A nanobody against UPF0102 protein A2083_08555, mutant by mutant

The target was UPF0102 protein A2083_08555, from unclassified Gemmatimonadota, and the binder was a 113-residue nanobody. All structures and binding effects described here were computed rather than measured.

Target sequence: MLKSDPSTWTDPRHRAGVAAERLAAELLRREGYEVLEHRYRFHRHDVDLVARRGATVVFVEVKVRTGTAYGGAAQAITPRKRLELTRAASAWLQRHGRPEDGARFDVIAVDADRVEWLQSAFRPGWR

Starting design: QVQLQESGGGLVQPGGSLRLSCAASGTTFSFKSMGWYRQAPGKERELVASIYNGVLKFYAESVEGRFTISRDNVKNTLYLQMNSLKPEDTAMYYCRDNDSGSWGQGTQVTVSS

Residues are numbered sequentially along each chain, not by an antibody scheme. The starting design met the target mainly through its CDR2 region. Binder K57 made a backbone-to-backbone hydrogen bond with A103, on a target strand, and also bonded to the backbone of target P99. Binder L56 lay between a target helix and that strand, against A89 and F105, while binder V55 rested on the helix at S90 and Q94.

Among the binder's aromatic residues, Y52 touched target T86, P124 and G125, F58 covered target A103, F105, R123 and P124, and Y59 lay on target G102. Outside CDR2, binder S33 touched target G125, binder L47 leaned on target R123, and binder E64 hydrogen-bonded to target T56.

1. Introducing S50->E, Y52->W and N98->E into the binder increased its predicted affinity. Binder S50 and N98 had only grazed the target, whereas each new glutamate formed a salt bridge with target R123. The tryptophan kept the tyrosine's contacts and also reached L83, R87 and S90 on the target helix. The pose shifted: binder Y37 gained a hydrogen bond to R123, and binder F58 left the target strand. Charge pairing and a broader ring could both have helped, but their shares could not be separated. This mutant became the running best.

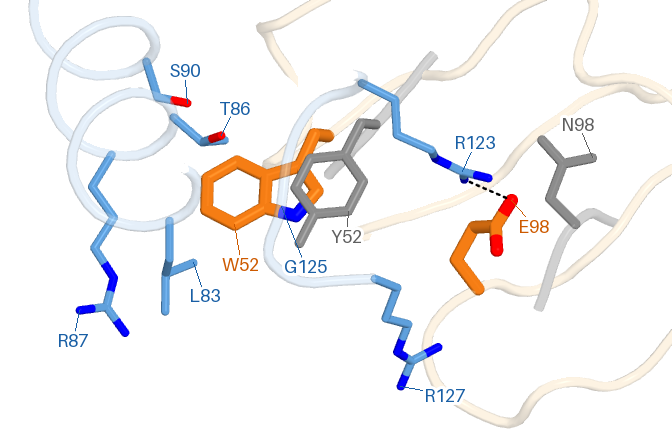
Y52->W and N98->E near target T86, R87 and R123, with old side chains gray, new ones orange and target residues blue. These views use one predicted model apiece and draw its polar contacts as dashes; the text follows the consensus of the predictions, so the two can differ.

2. The mutation L56->F brought a large predicted loss of binding. The leucine had nestled among target A89, L93, A103, F105 and P124, but with phenylalanine the binder could not be placed reliably. A rigid ring was probably too bulky for this hydrophobic hollow, and L56 stayed.

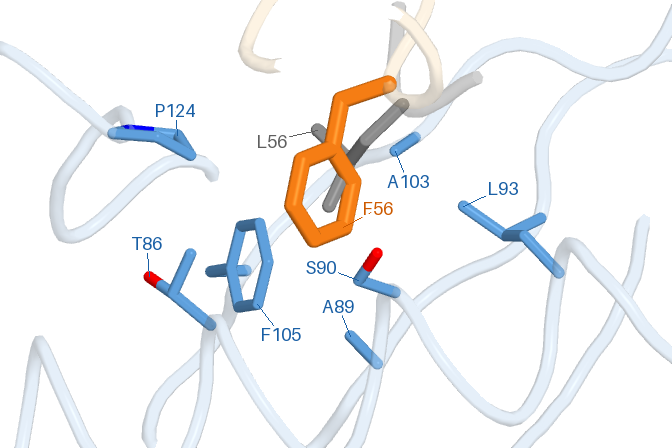
L56->F among target A89, L93, A103 and F105.

3. With W52->T adopted, the target was expected to be held far more weakly. The tryptophan had stretched from the target helix to the loop at P124 and G125, and no convincing complex emerged without it. Threonine was presumably too short to cover that span.

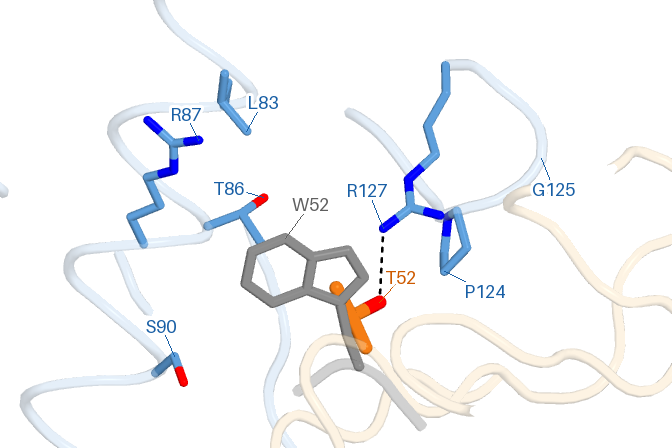
W52->T beside target T86, S90, P124 and G125.

4. With E50->S, W52->F and E98->N, the modelled binder appeared to bind less tightly. Target R123 lost its salt bridges and its hydrogen bond with binder Y37. Phenylalanine still touched target T86, P124 and G125, but not L83, R87 or S90. Binder S33 gained a hydrogen bond to the backbone of target G125, evidently too little to compensate, so the running best stood.

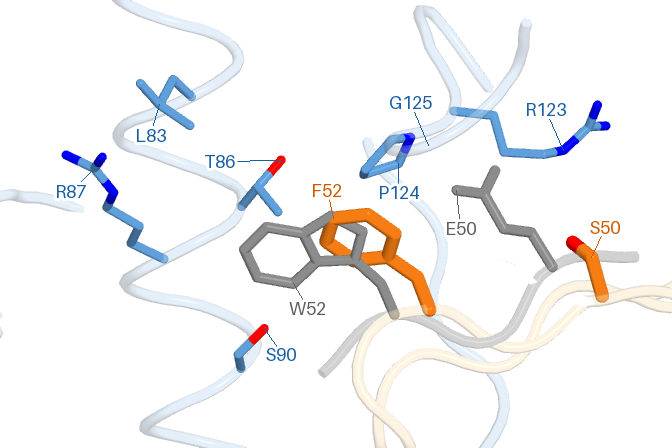
W52->F and E50->S near target T86, R123 and P124.

5. Introducing W52->I gave a steep decline in computed binding. Where the tryptophan had lain across the target's helix and loop, isoleucine yielded no dependable pose. Hydrophobic character alone therefore seemed insufficient: a branched aliphatic side chain lacks the broad, flat face that a ring can lay against proline and glycine.

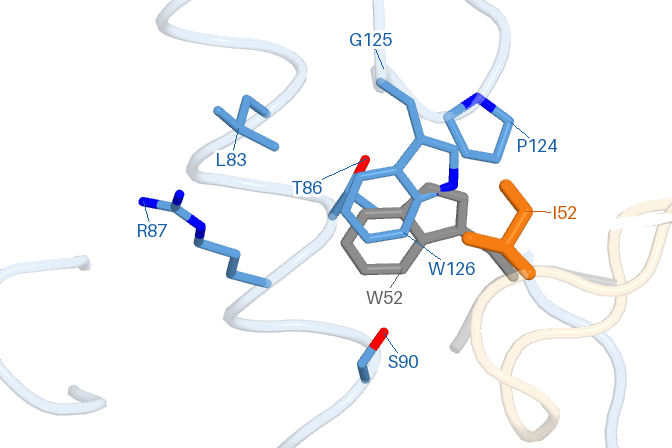
W52->I beside target T86, P124, G125 and W126.

6. The W52->Q mutant, modelled with the target, was seemingly a much weaker binder. Glutamine touched target P124 and hydrogen-bonded to its backbone, but gave up the helix contacts, and binder V55 and L56 both came away from target L93. The new hydrogen bond apparently could not repay so much lost packing.

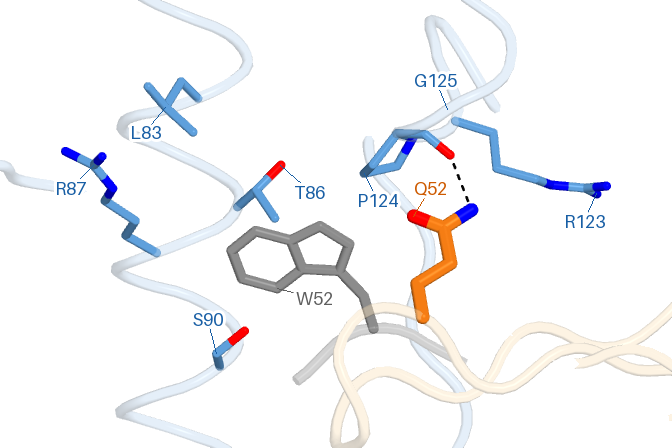
W52->Q near target T86, R123, P124 and G125.

7. Putting Y59->L into the binder sharply decreased its predicted affinity. The tyrosine had rested on target G102, and the leucine mutant found no well-defined position on the target. Glycine leaves its backbone open to a flat ring, which may have favored tyrosine, but so modest a contact did not fully explain so large a loss.

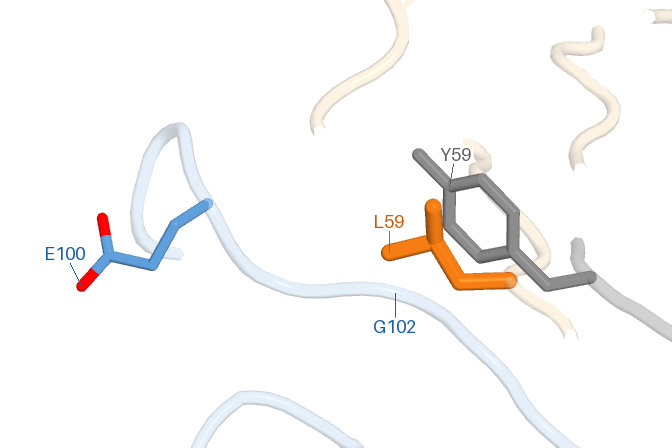
Y59->L beside target E100 and G102.

8. The computed consequence of E50->S, W52->Y and D99->L was a large loss of binding. Serine only brushed target R123, which also lost its links to binder Y37 and E98, although neither had been mutated. Tyrosine retained only target T86 and P124, and binder position 99 made no lasting contact before or after. The polar network around R123 may have depended on E50, but no single mutation could be blamed.

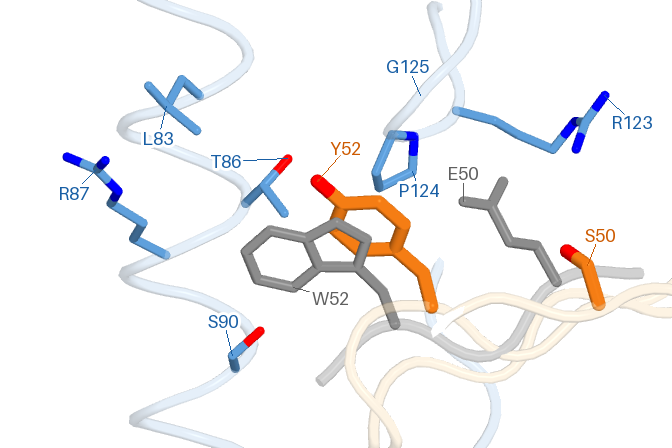
W52->Y and E50->S near target T86, R123 and P124.

9. With W52->F alone, the target was predicted to be held more weakly. The smaller ring kept target T86, P124 and G125 but lost L83, R87 and S90, and binder V55 slipped off target L93. The penalty was milder than with threonine, isoleucine or glutamine, suggesting that an aromatic ring mattered here and that the larger one served better. Mutant 1 remained the running best.

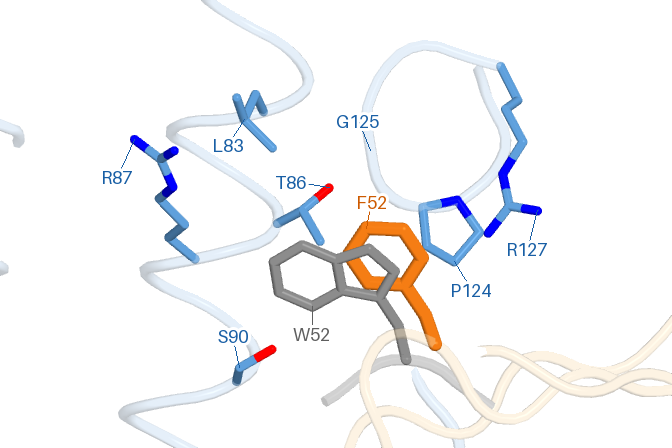
W52->F beside target L83, T86, R87 and P124.

10. With F58->H, the modelled binder appeared to bind more tightly. Histidine lay against target R123 and P124, just as phenylalanine had, so the visible changes were elsewhere. Binder N53 now touched and hydrogen-bonded to target S90, and binder L56 reached target T86, while binder W52 and V55 let go of target L83 and Q94, respectively. A smaller, more polar ring may have let CDR2 settle differently against the helix. The mutation was carried forward.

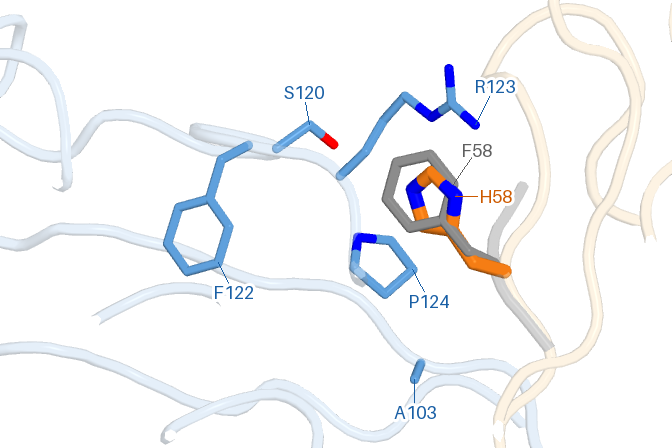
F58->H near target F122, R123 and P124.

11. Introducing N53->K, L56->V and D99->Y produced a severe decline in predicted binding, with no trustworthy pose. Lysine replaced the asparagine that had bonded to target S90, valine shortened the side chain in the hydrophobic hollow, and binder D99 had had no stable partner to lose. Either CDR2 mutation could plausibly have done the damage, and none of the three was kept.

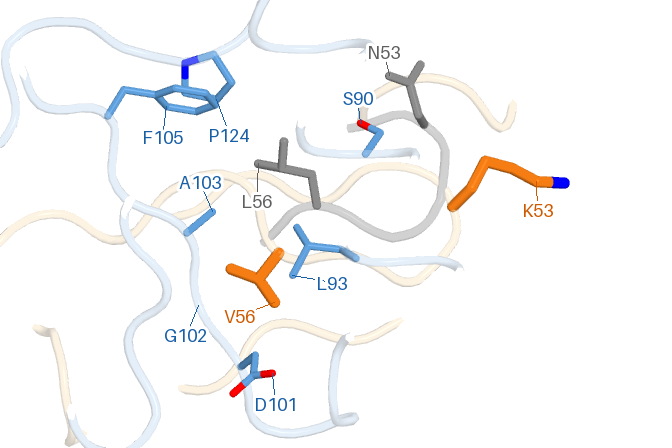
L56->V and N53->K, laid onto the earlier design's pose, near target S90, L93 and F105.

12. Modelled in complex with the target, the K32->L mutant was seemingly a stronger binder. Neither lysine nor leucine at this CDR1 position touched the target consistently, so the contacts did not explain the gain. An effect on loop shape or overall charge was conceivable. This mutant became the running best.

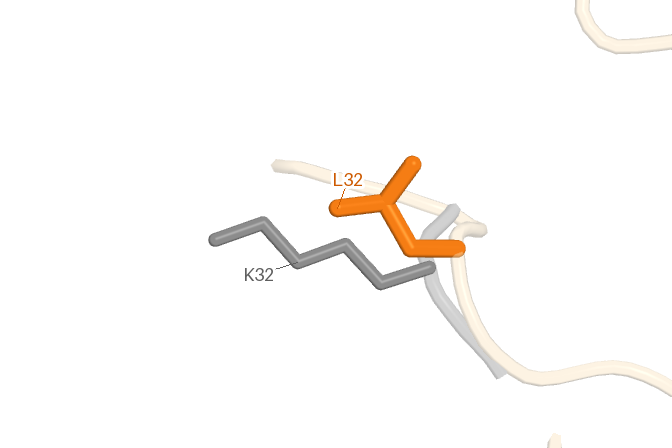
K32->L, with no target residue close enough to be drawn.

13. Introducing S100->R into the binder decreased its predicted affinity. This CDR3 position had no steady partner on the target in either form, leaving the cause unclear. Added positive charge might have been unwelcome near the acidic residues that held target R123, but that was conjecture. Serine was retained.

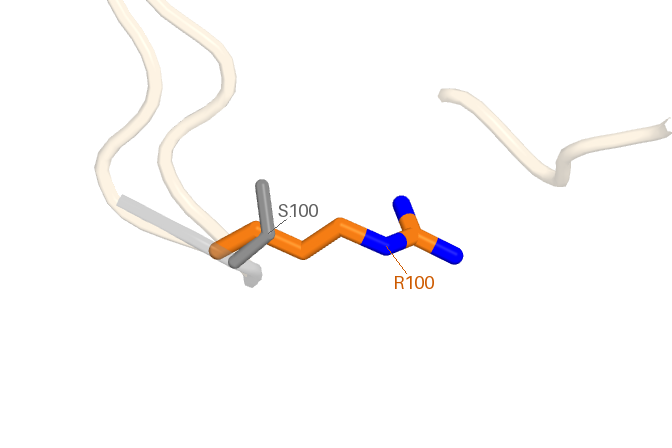
S100->R, with no target residue near enough to appear.

14. Made on the new running best, L56->F led to a large computed loss of binding. The leucine by now touched target T86 as well as A89, L93, A103, F105 and P124, and phenylalanine again left the complex without a credible arrangement. The intervening mutations had apparently made no room for a ring.

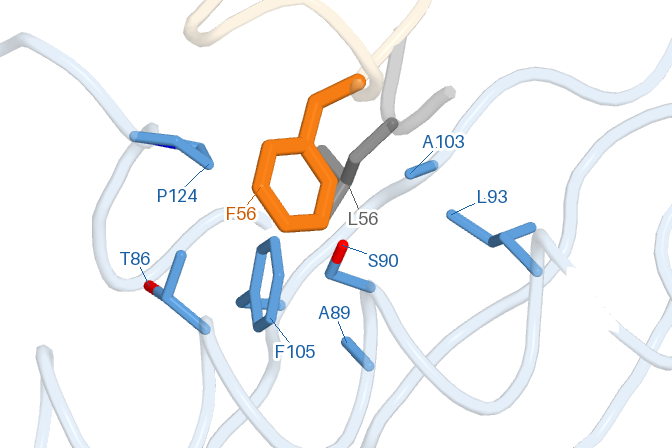
L56->F among target T86, A89, L93 and F105.

15. With E50->R in place, the target was expected to be held much more weakly. The glutamate had paired with target R123 and rested against P124, whereas the arginine mutant could not be positioned with any certainty. Reversing the charge probably turned attraction into repulsion, while also adding bulk.

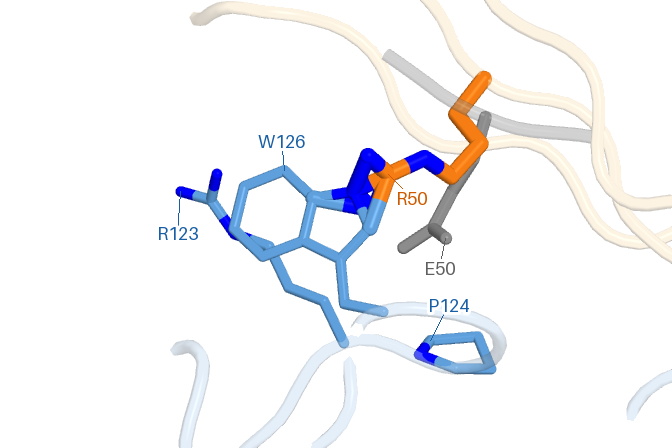
E50->R near target R123, P124 and W126.

16. With L56->S, the modelled binder appeared to bind far less tightly, and no reliable pose emerged. Small, polar serine could hardly replace leucine's packing against target A89, L93 and F105. Together with the phenylalanine mutants, this suggested that the hollow needed a nonpolar side chain of about leucine's size.

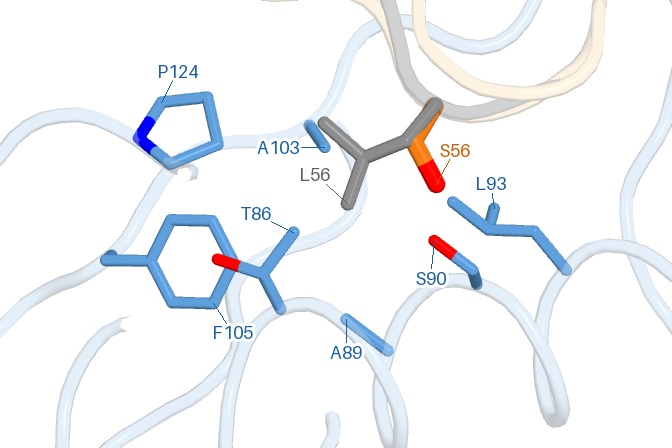
L56->S, laid onto the earlier design's pose, among target A89, L93, A103 and F105.

17. Introducing E50->P gave a steep fall in predicted binding, with no settled complex. Proline could not reproduce the salt bridge to target R123, and its constrained backbone may also have distorted the binder's strand leading into the CDR2 loop. The running best was unchanged.

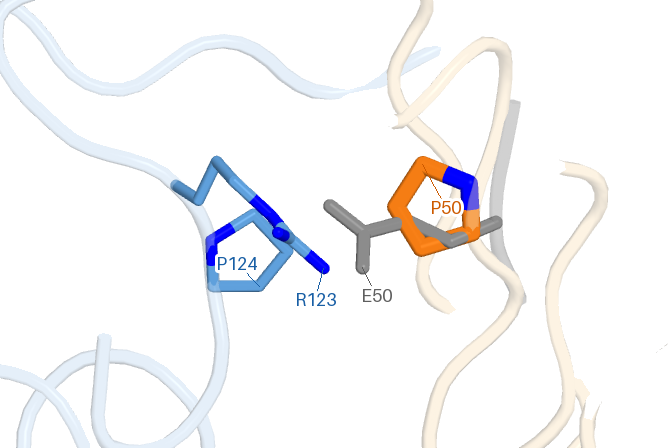
E50->P, laid onto the earlier design's pose, beside target R123 and P124.

The best design overall was mutant 12, which carried K32->L, S50->E, Y52->W, F58->H and N98->E. It was predicted to bind far better than the starting design, and its interface was modelled with confidence.

Final design: QVQLQESGGGLVQPGGSLRLSCAASGTTFSFLSMGWYRQAPGKERELVAEIWNGVLKHYAESVEGRFTISRDNVKNTLYLQMNSLKPEDTAMYYCRDEDSGSWGQGTQVTVSS

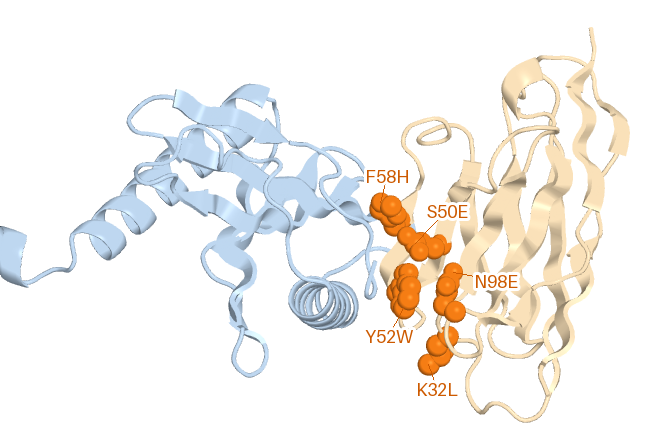
The whole final complex, with the target pale blue, the binder pale orange and the side chains that differ from the start as orange spheres.

The predictions favored a binder that combined close packing with polar partners for target R123. In the final model, that arginine was held by a salt bridge from binder E50, a hydrogen bond from Y37 and packing from L47. Binder E98 had also paired with it earlier, but was not among the final contacts. Binder position 52 did best with tryptophan, which ended up across target T86, P124, G125 and W126, and position 56 with leucine, between the target's helix and strand.

Around this core, binder N53 and V55 met the helix at target S90, binder K57 bonded to the target backbone, and binder E64 bonded to target T56. Histidine was favored over phenylalanine at binder position 58 and, for unclear reasons, leucine over lysine at 32. The changes to avoid in the binder, on these predictions, were a smaller or especially a nonaromatic residue at 52, a bulky ring or small polar residue at 56, arginine or proline at 50, leucine at 59, and arginine at 100.